Engineer: The target is a DUF2493 domain-containing protein from Haliscomenobacter: MKLLITGSRRATAQDYAGLVAAIQKYAPQASEILHGGAMGADQLAEQYARAQGLPVTVIRPDYTQWPAKVAPLKRNHQLVALADGVIALYKGKRKGGTAYTARLAQDAGKLLVELHDSGEYTPGEQLSMPI

The starting nanobody, numbered sequentially, is: QVQLQESGGGLVQAGGSLRLSCAASGTISSINLWGWYRQAPGKEREFVATIDSFGGTYYADSVKGRFTISRDNAKNTVYLQMNSLKPEDTAVYYCAVLVFSLRPGGRDSEYWGQGTQVTVSS

Predicted starting complex, target first:
């Protein structure tokens, strides 16, 4: 199972335990980690993959082919296309590039788990307020 | 298999407004970025605005706060409302749809209109 981990560039080490718990609960068969190569949540994804000895695939925006406002969106489509499931980590409001990626996964009928400030959210359930 | 037709361009004085329309014929995938690009003589084409399938909007810094993109899925049309126009906004405006595959190895597609001239005089 290829697991995309996406989320806020403001995610920190304090969010790692919640991310690990979500992976173990909802995607225990994860065999490859995908992420976008940004700060925050993507670094936590890298940390998890290294700790578990899992292969990692990183896709960064291609600004040589796409305008600056389009390249990140195109990159998010590529990641969701490869993924079997998505865990999205929010810091604060459910918006921005993380929310876009989560909506792509939902529209594609893929596993989606949305987390807020170390909390967890199961697929198909209302988003929890931050703890 | 998608054809795009722009309309609403023309000549306007600085400070004026125009509304561009782009109508699509043919089937557009539900997962797309639909937007506007522009090209002035002697310059490279530049991004203006895009709207995603979920209603999220994205703007070039040079037009943010003055231009508004919207879409009407029932009419298969995207709009660009251009307010507070400046001579620097003079360009051919192109409508574009970028269709991205959500399948591994799937192909992305780009569809472009013929363009509509916008001229802003001092």
């Amino acid at each position: 199972m290829k697991l995309l981990i996406t989320g806020s560039r403001r995610a920190t080490a304090q969010d790692y335990a919640g991310l690990v718990a979500a992976i173990q609960k909802y995607a225990p068969q994860a065999s490859e980690i995908l992420h976008g190569g940004a700060m925050g949540a993507d670094q936590l994804a890298e940390q998890y993959a290294r700790a578990q000895g899992l292969p990692v695939t990183v896709i960064r925006p291609d600004y040589t082919q796409w305008p600056a406002k389009v390249a990140p969106l195109k990159r998010n489509h590529q990641l969701v296309a490869l993924a079997d499931g998505v865990i999205a980590l929010y810091k604060g409001k459910r918006k921005g590039g993380t929310a876009y990626t989560a909506r792509l996964a939902q529209d594609a009928g893929k596993l989606l788990v949305e987390l807020h400030d170390s909390g967890e959210y199961t697929p198909g359930e209302q988003l929890s307020m931050p703890i | 298999q998608v054809q795009l037709q722009e309309s609403g361009g023309g000549l306007v004085q600085a400070g004026g407004s125009l509304r561009l329309s782009c109508a699509a014929s043919g089937t557009i995938s539900s997962i797309n970025l639909w937007g506007w690009y522009r090209q002035a003589p002697g310059k490279e084409r530049e991004f203006v605005a895009t709207i995603d399938s979920f209603g999220g909007t994205y703007y070039a810094d040079s037009v943010k706060g003055r231009f508004t993109i919207s879409r009407d899925n029932a009419k298969n049309t995207v709009y660009l409302q251009m307010n507070s126009l400046k001579p620097e906004d003079t360009a051919v405006y192109y409508c574009a749809v970028l269709v991205f595959s959500l399948r591994p190895g799937g192909r992305d597609s780009e569809y472009w209109g013929q363009g509509t001239q916008v001229t802003v005089s001092s």

Analyst: All structures and outcomes here are predictions from a model, untested by experiment.

Engineer: Is D108T in the binder's CDR3 likely to harm binding?

Analyst: No, it is predicted to help, and becomes the running best. Asp108 forms a salt bridge with target Lys74, which threonine only grazes. Elsewhere, binder Tyr59 gains a backbone hydrogen bond to target Lys69 and binder Leu102 meets target Ala108, while binder Pro104 loses packing. These adjustments may outweigh the lost charge pair.

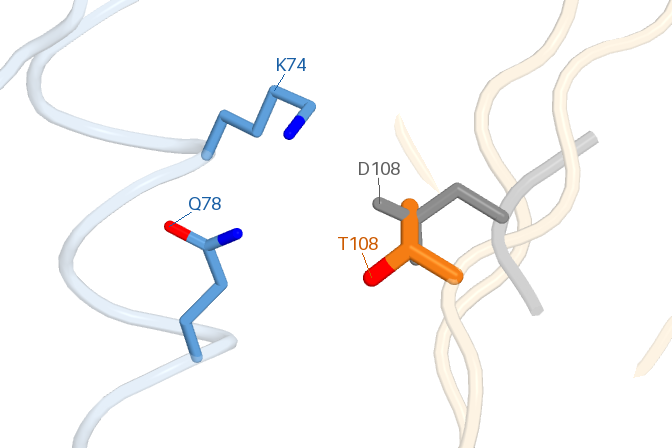
D108T, with the old side chain gray, the new orange, and target Lys74 and Gln78 blue. Each close-up shows one of several predicted models, with close polar atoms joined by dashes; only those that persist from model to model count as bonds in the text.

Engineer: Does the G105Y variant, also in CDR3, bind more tightly?

Analyst: Yes, predicted binding is tighter, and it is kept. Glycine has no steady contact, whereas tyrosine rests against target Leu82. Covering that hydrophobic side chain plausibly compensates for packing lost at target Leu104 and Ala108.

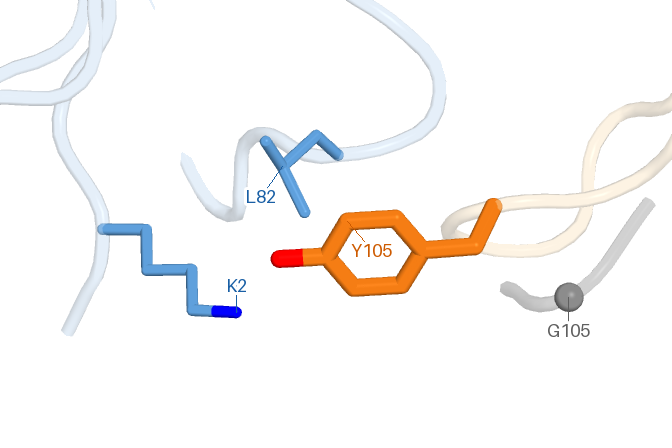
G105Y near target Lys2 and Leu82, with the old binder laid onto the new pose.

Engineer: Is F54E in CDR2, with P104V in CDR3, a favourable change?

Analyst: No, it is predicted to be strongly unfavourable, with no reliable bound arrangement. Phe54 lies against target Tyr100, Arg103 and Leu104, while Pro104 only brushes the target. Glutamate may suit that largely nonpolar surface poorly, but the two effects cannot be separated.

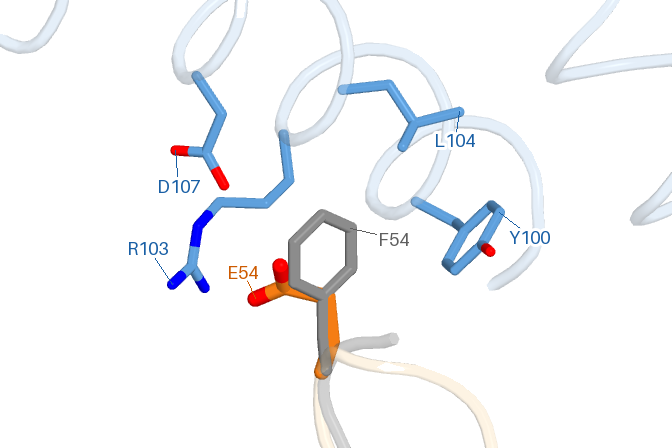
F54E laid onto the earlier pose, beside target Tyr100, Arg103, Leu104 and Asp107.

Engineer: Are S53N and F54W together likely to strengthen binding?

Analyst: Yes, that is the prediction, and both carry forward. Trp54 keeps phenylalanine's partners and adds packing and a hydrogen bond with target Asp107. Ser53 skims target His77 and Tyr100, while Asn53 has no steady contact. The larger indole, with its donor NH, is a plausible cause, though this pair does not isolate it.

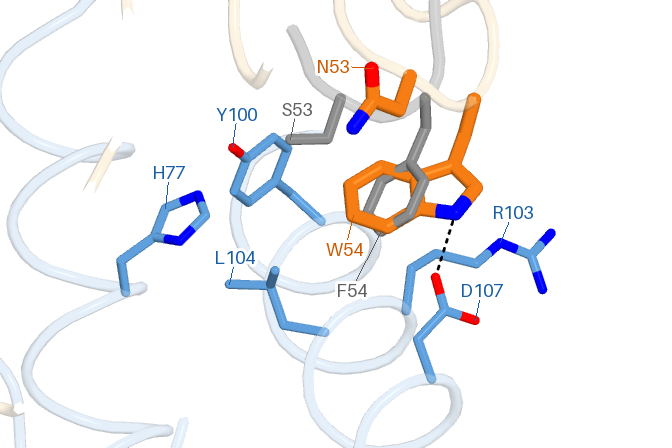
F54W and S53N with target His77, Tyr100, Arg103, Leu104 and Asp107.

Engineer: Would the CDR3 variant L102P be preferred over the running best?

Analyst: No, the running best is expected to bind far better, and the variant cannot be placed with confidence. Leu102 only grazes target Ala81, so lost contact explains little. Proline may restrict this version of the loop unfavourably.

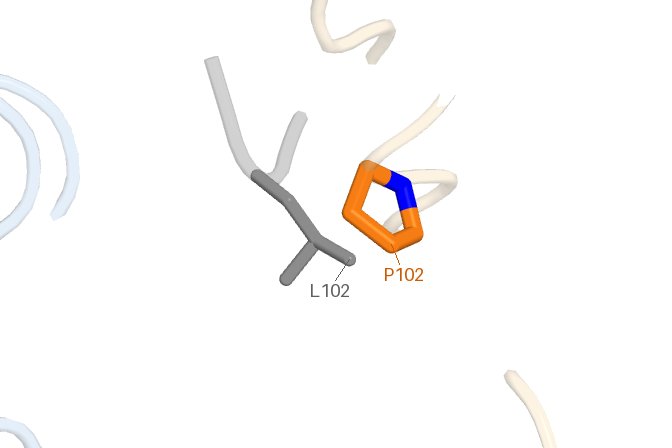
L102P laid onto the earlier pose.

Engineer: What is the net effect of T108S?

Analyst: A predicted loss in binding. Thr108 now sits against target Trp66, as does serine, and binder Phe100 also gains contact there. Serine lacks threonine's methyl group, but the contacts do not explain the decline.

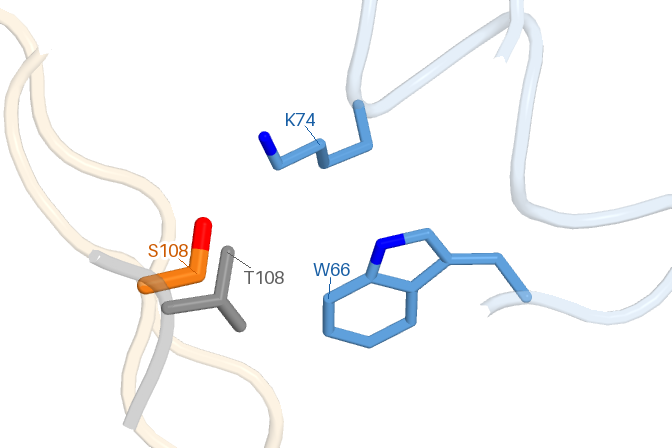
T108S beside target Trp66 and Lys74.

Engineer: Is D52L in CDR2, with L102Y, likely to be harmful?

Analyst: Yes, very harmful in the prediction, leaving no dependable pose. Asp52 lies against target Tyr100, while Leu102 is peripheral. Losing a small polar side chain or adding bulk to CDR3 could each be responsible.

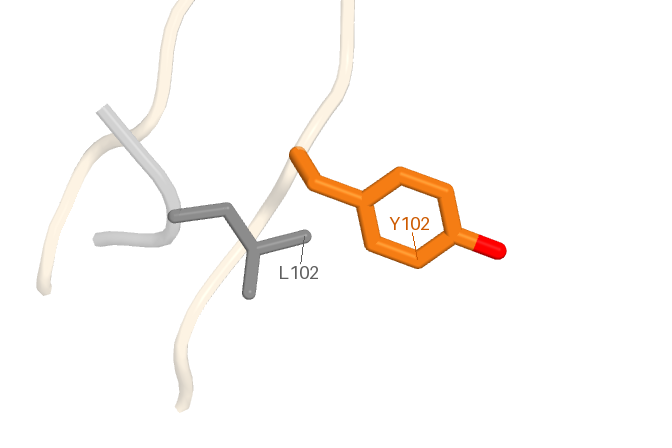
L102Y laid onto the earlier pose.

Engineer: Does L33I in CDR1, with Y58F in CDR2, give tighter binding?

Analyst: No, modelled binding is far weaker, and the placement is uncertain. Leu33 contacts target Val70 and Leu73, and binder Tyr58 shares Leu73. Both substitutions look conservative, yet the altered branching, the missing hydroxyl or both may spoil the fit against this helix.

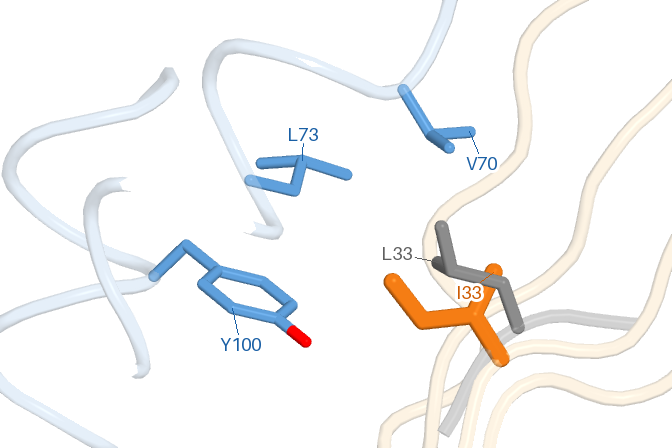
L33I with target Val70, Leu73 and Tyr100.

Engineer: Could you say whether D52I with T108A is favourable?

Analyst: It is predicted to be highly unfavourable, and no convincing complex emerges. The original residues touch target Tyr100 and Trp66, respectively. This is another loss with a hydrophobic replacement for Asp52, but again a second substitution could be to blame.

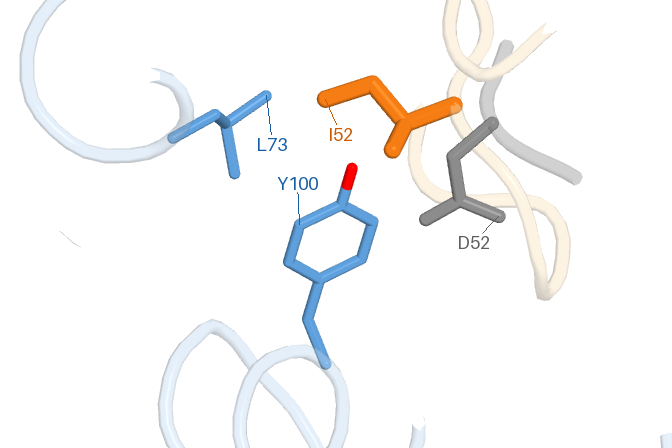
D52I beside target Leu73 and Tyr100.

Engineer: Is W54Y with Y105G likely to strengthen binding?

Analyst: No, it is expected to weaken it greatly. Tyr54 keeps tryptophan's partners and hydrogen bonds to target Asp107 and the backbone of target Arg103 and Leu104. However, Tyr105's packing, now against target Ile59, disappears, glycine only skims target Ala81 and Leu82, and the pose shifts. Extra hydrogen bonds do not guarantee a better interface.

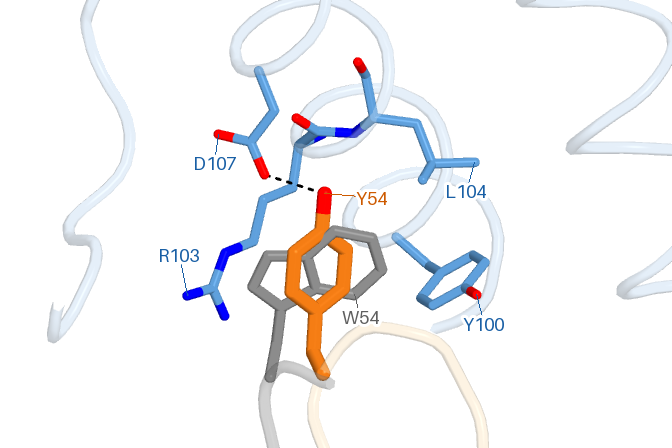
W54Y among target Tyr100, Arg103, Leu104 and Asp107.

Engineer: Would W54F alone be preferred?

Analyst: No, the running best is predicted to bind far better. Phenylalanine retains target Tyr100, Arg103 and Leu104 but loses the packing and hydrogen bond with Asp107. Since binder Asn53 stays, this isolates tryptophan's advantage, probably its broader ring and ability to donate a hydrogen bond.

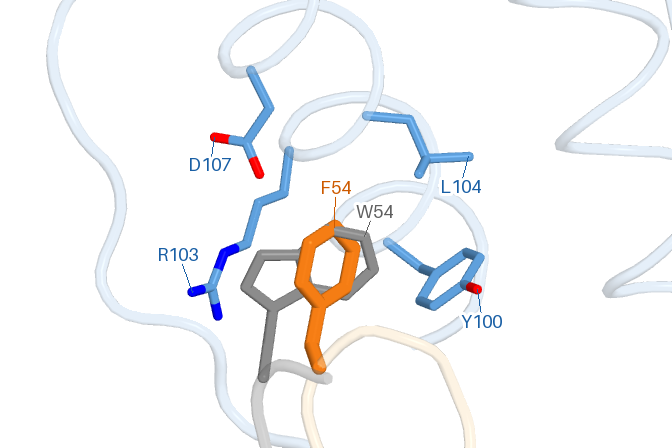
W54F with target Tyr100, Arg103, Leu104 and Asp107.

Engineer: What is the net effect of R103I in the binder's CDR3?

Analyst: A large computed loss, with no trustworthy pose. Binder Arg103 hardly reaches target Ala81, so contacts offer no explanation. A branched hydrophobic residue may disturb the loop.

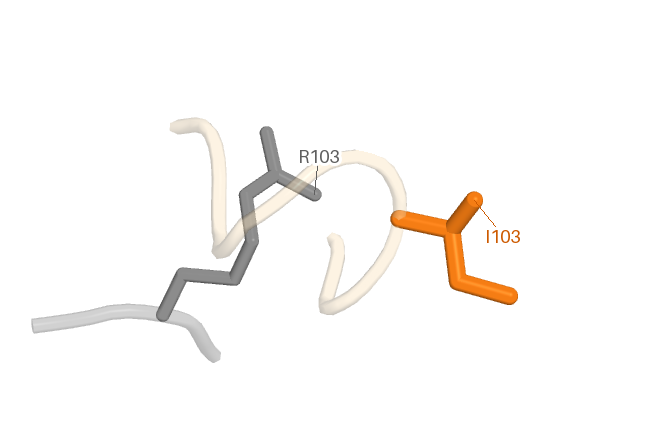
R103I laid onto the earlier pose.

Engineer: Is L102P combined with T108D likely to harm binding?

Analyst: No, it is predicted to help, and becomes the running best. Asp108 keeps contact with target Trp66 and restores the salt bridge to target Lys74, while binder Phe100 also reaches Trp66. Pro102, like leucine, only brushes target Ala81. Proline alone does badly, so aspartate rescues it, perhaps because the charge pair suits the stiffened loop.

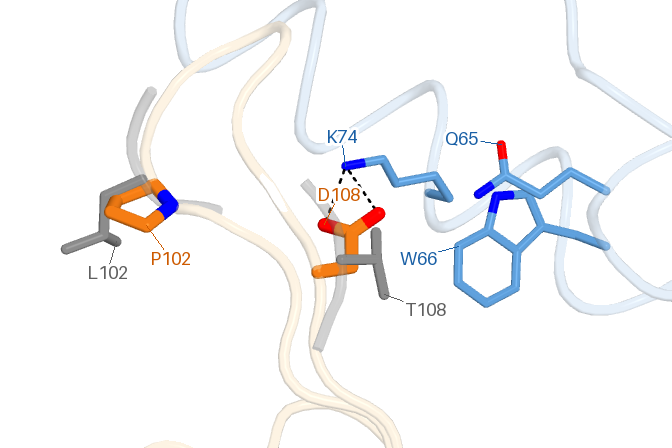
T108D and L102P with target Gln65, Trp66 and Lys74.

Engineer: Does the binder's R103E variant bind more tightly?

Analyst: No, predicted binding is essentially unchanged, so arginine stays. Its marginal contact with target Ala81 gives way to no steady contact. The sign of the charge seems unimportant here.

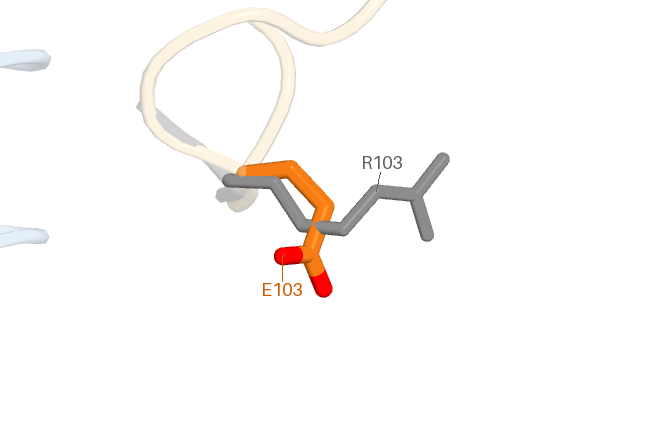
R103E on the binder.

Engineer: Is W54I a favourable change?

Analyst: No, it is modelled as very unfavourable, without a reliable pose. Trp54 covers target Tyr100, Arg103 and Leu104. Isoleucine is hydrophobic too, but presumably cannot replace that broad, flat surface.

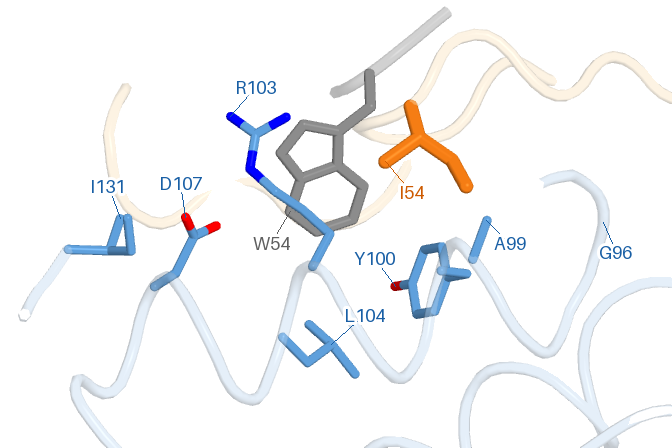
W54I with target residues including Tyr100, Arg103, Leu104 and Asp107.

Engineer: Is G106A in CDR3 likely to strengthen binding?

Analyst: No, it is predicted to weaken it. Glycine grazes target Lys74, while alanine has no steady contact. Binder Leu33 regains target Val70 and binder Asp61 forms a salt bridge with target Lys69, so the contacts do not explain the loss. The loop may need glycine's flexibility.

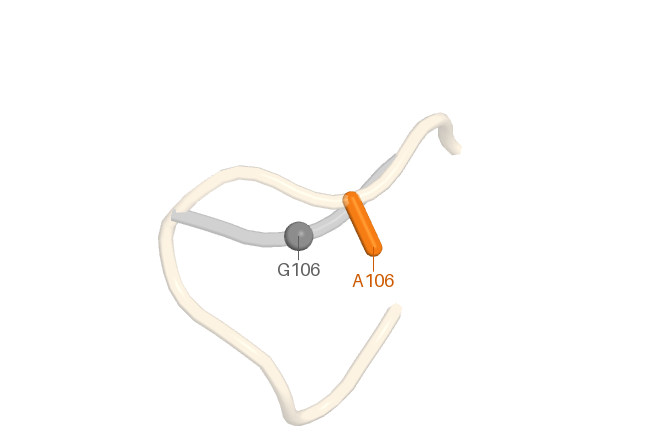
G106A on the binder.

Engineer: Which design is best overall?

Analyst: The one carrying S53N, F54W, L102P and G105Y, with Asp108 restored. It is predicted to bind far better than the start, with a confidently modelled interface: QVQLQESGGGLVQAGGSLRLSCAASGTISSINLWGWYRQAPGKEREFVATIDNWGGTYYADSVKGRFTISRDNAKNTVYLQMNSLKPEDTAVYYCAVLVFSPRPYGRDSEYWGQGTQVTVSS

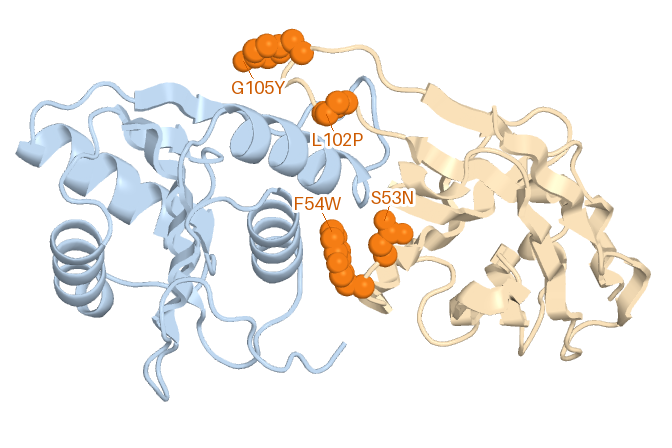
The final complex, target pale blue and binder pale orange, with side chains that differ from the start as orange spheres.

Engineer: What does this target want from a binder?

Analyst: The predictions favour tryptophan at binder position 54, against target Tyr100, Arg103 and Leu104, and tyrosine over glycine at 105, although its contacts vary. They favour binder Asp108 paired with target Lys74 when Pro102 is present, whereas threonine does better in the starting loop.

The retained core is mostly aromatic or aliphatic. Binder Leu33 and Tyr58 cover target Leu73, framework Phe47 meets target Pro67, Lys69 and Val70, and binder Leu98 and Phe100 share target Trp66. Binder Pro104 rests on target Ala81 and Leu82, with a backbone hydrogen bond to Gln78. The binder's polar Asn32 and Asp52 meet target His77 and Tyr100, respectively.

In the binder, the predictions disfavour smaller residues at 54, isoleucine at 103, alanine at 106, serine at 108, and Pro102 alongside Thr108. Hydrophobic replacements for Asp52 and substitutions at 33 and 58 also look risky, though that evidence comes only from paired changes.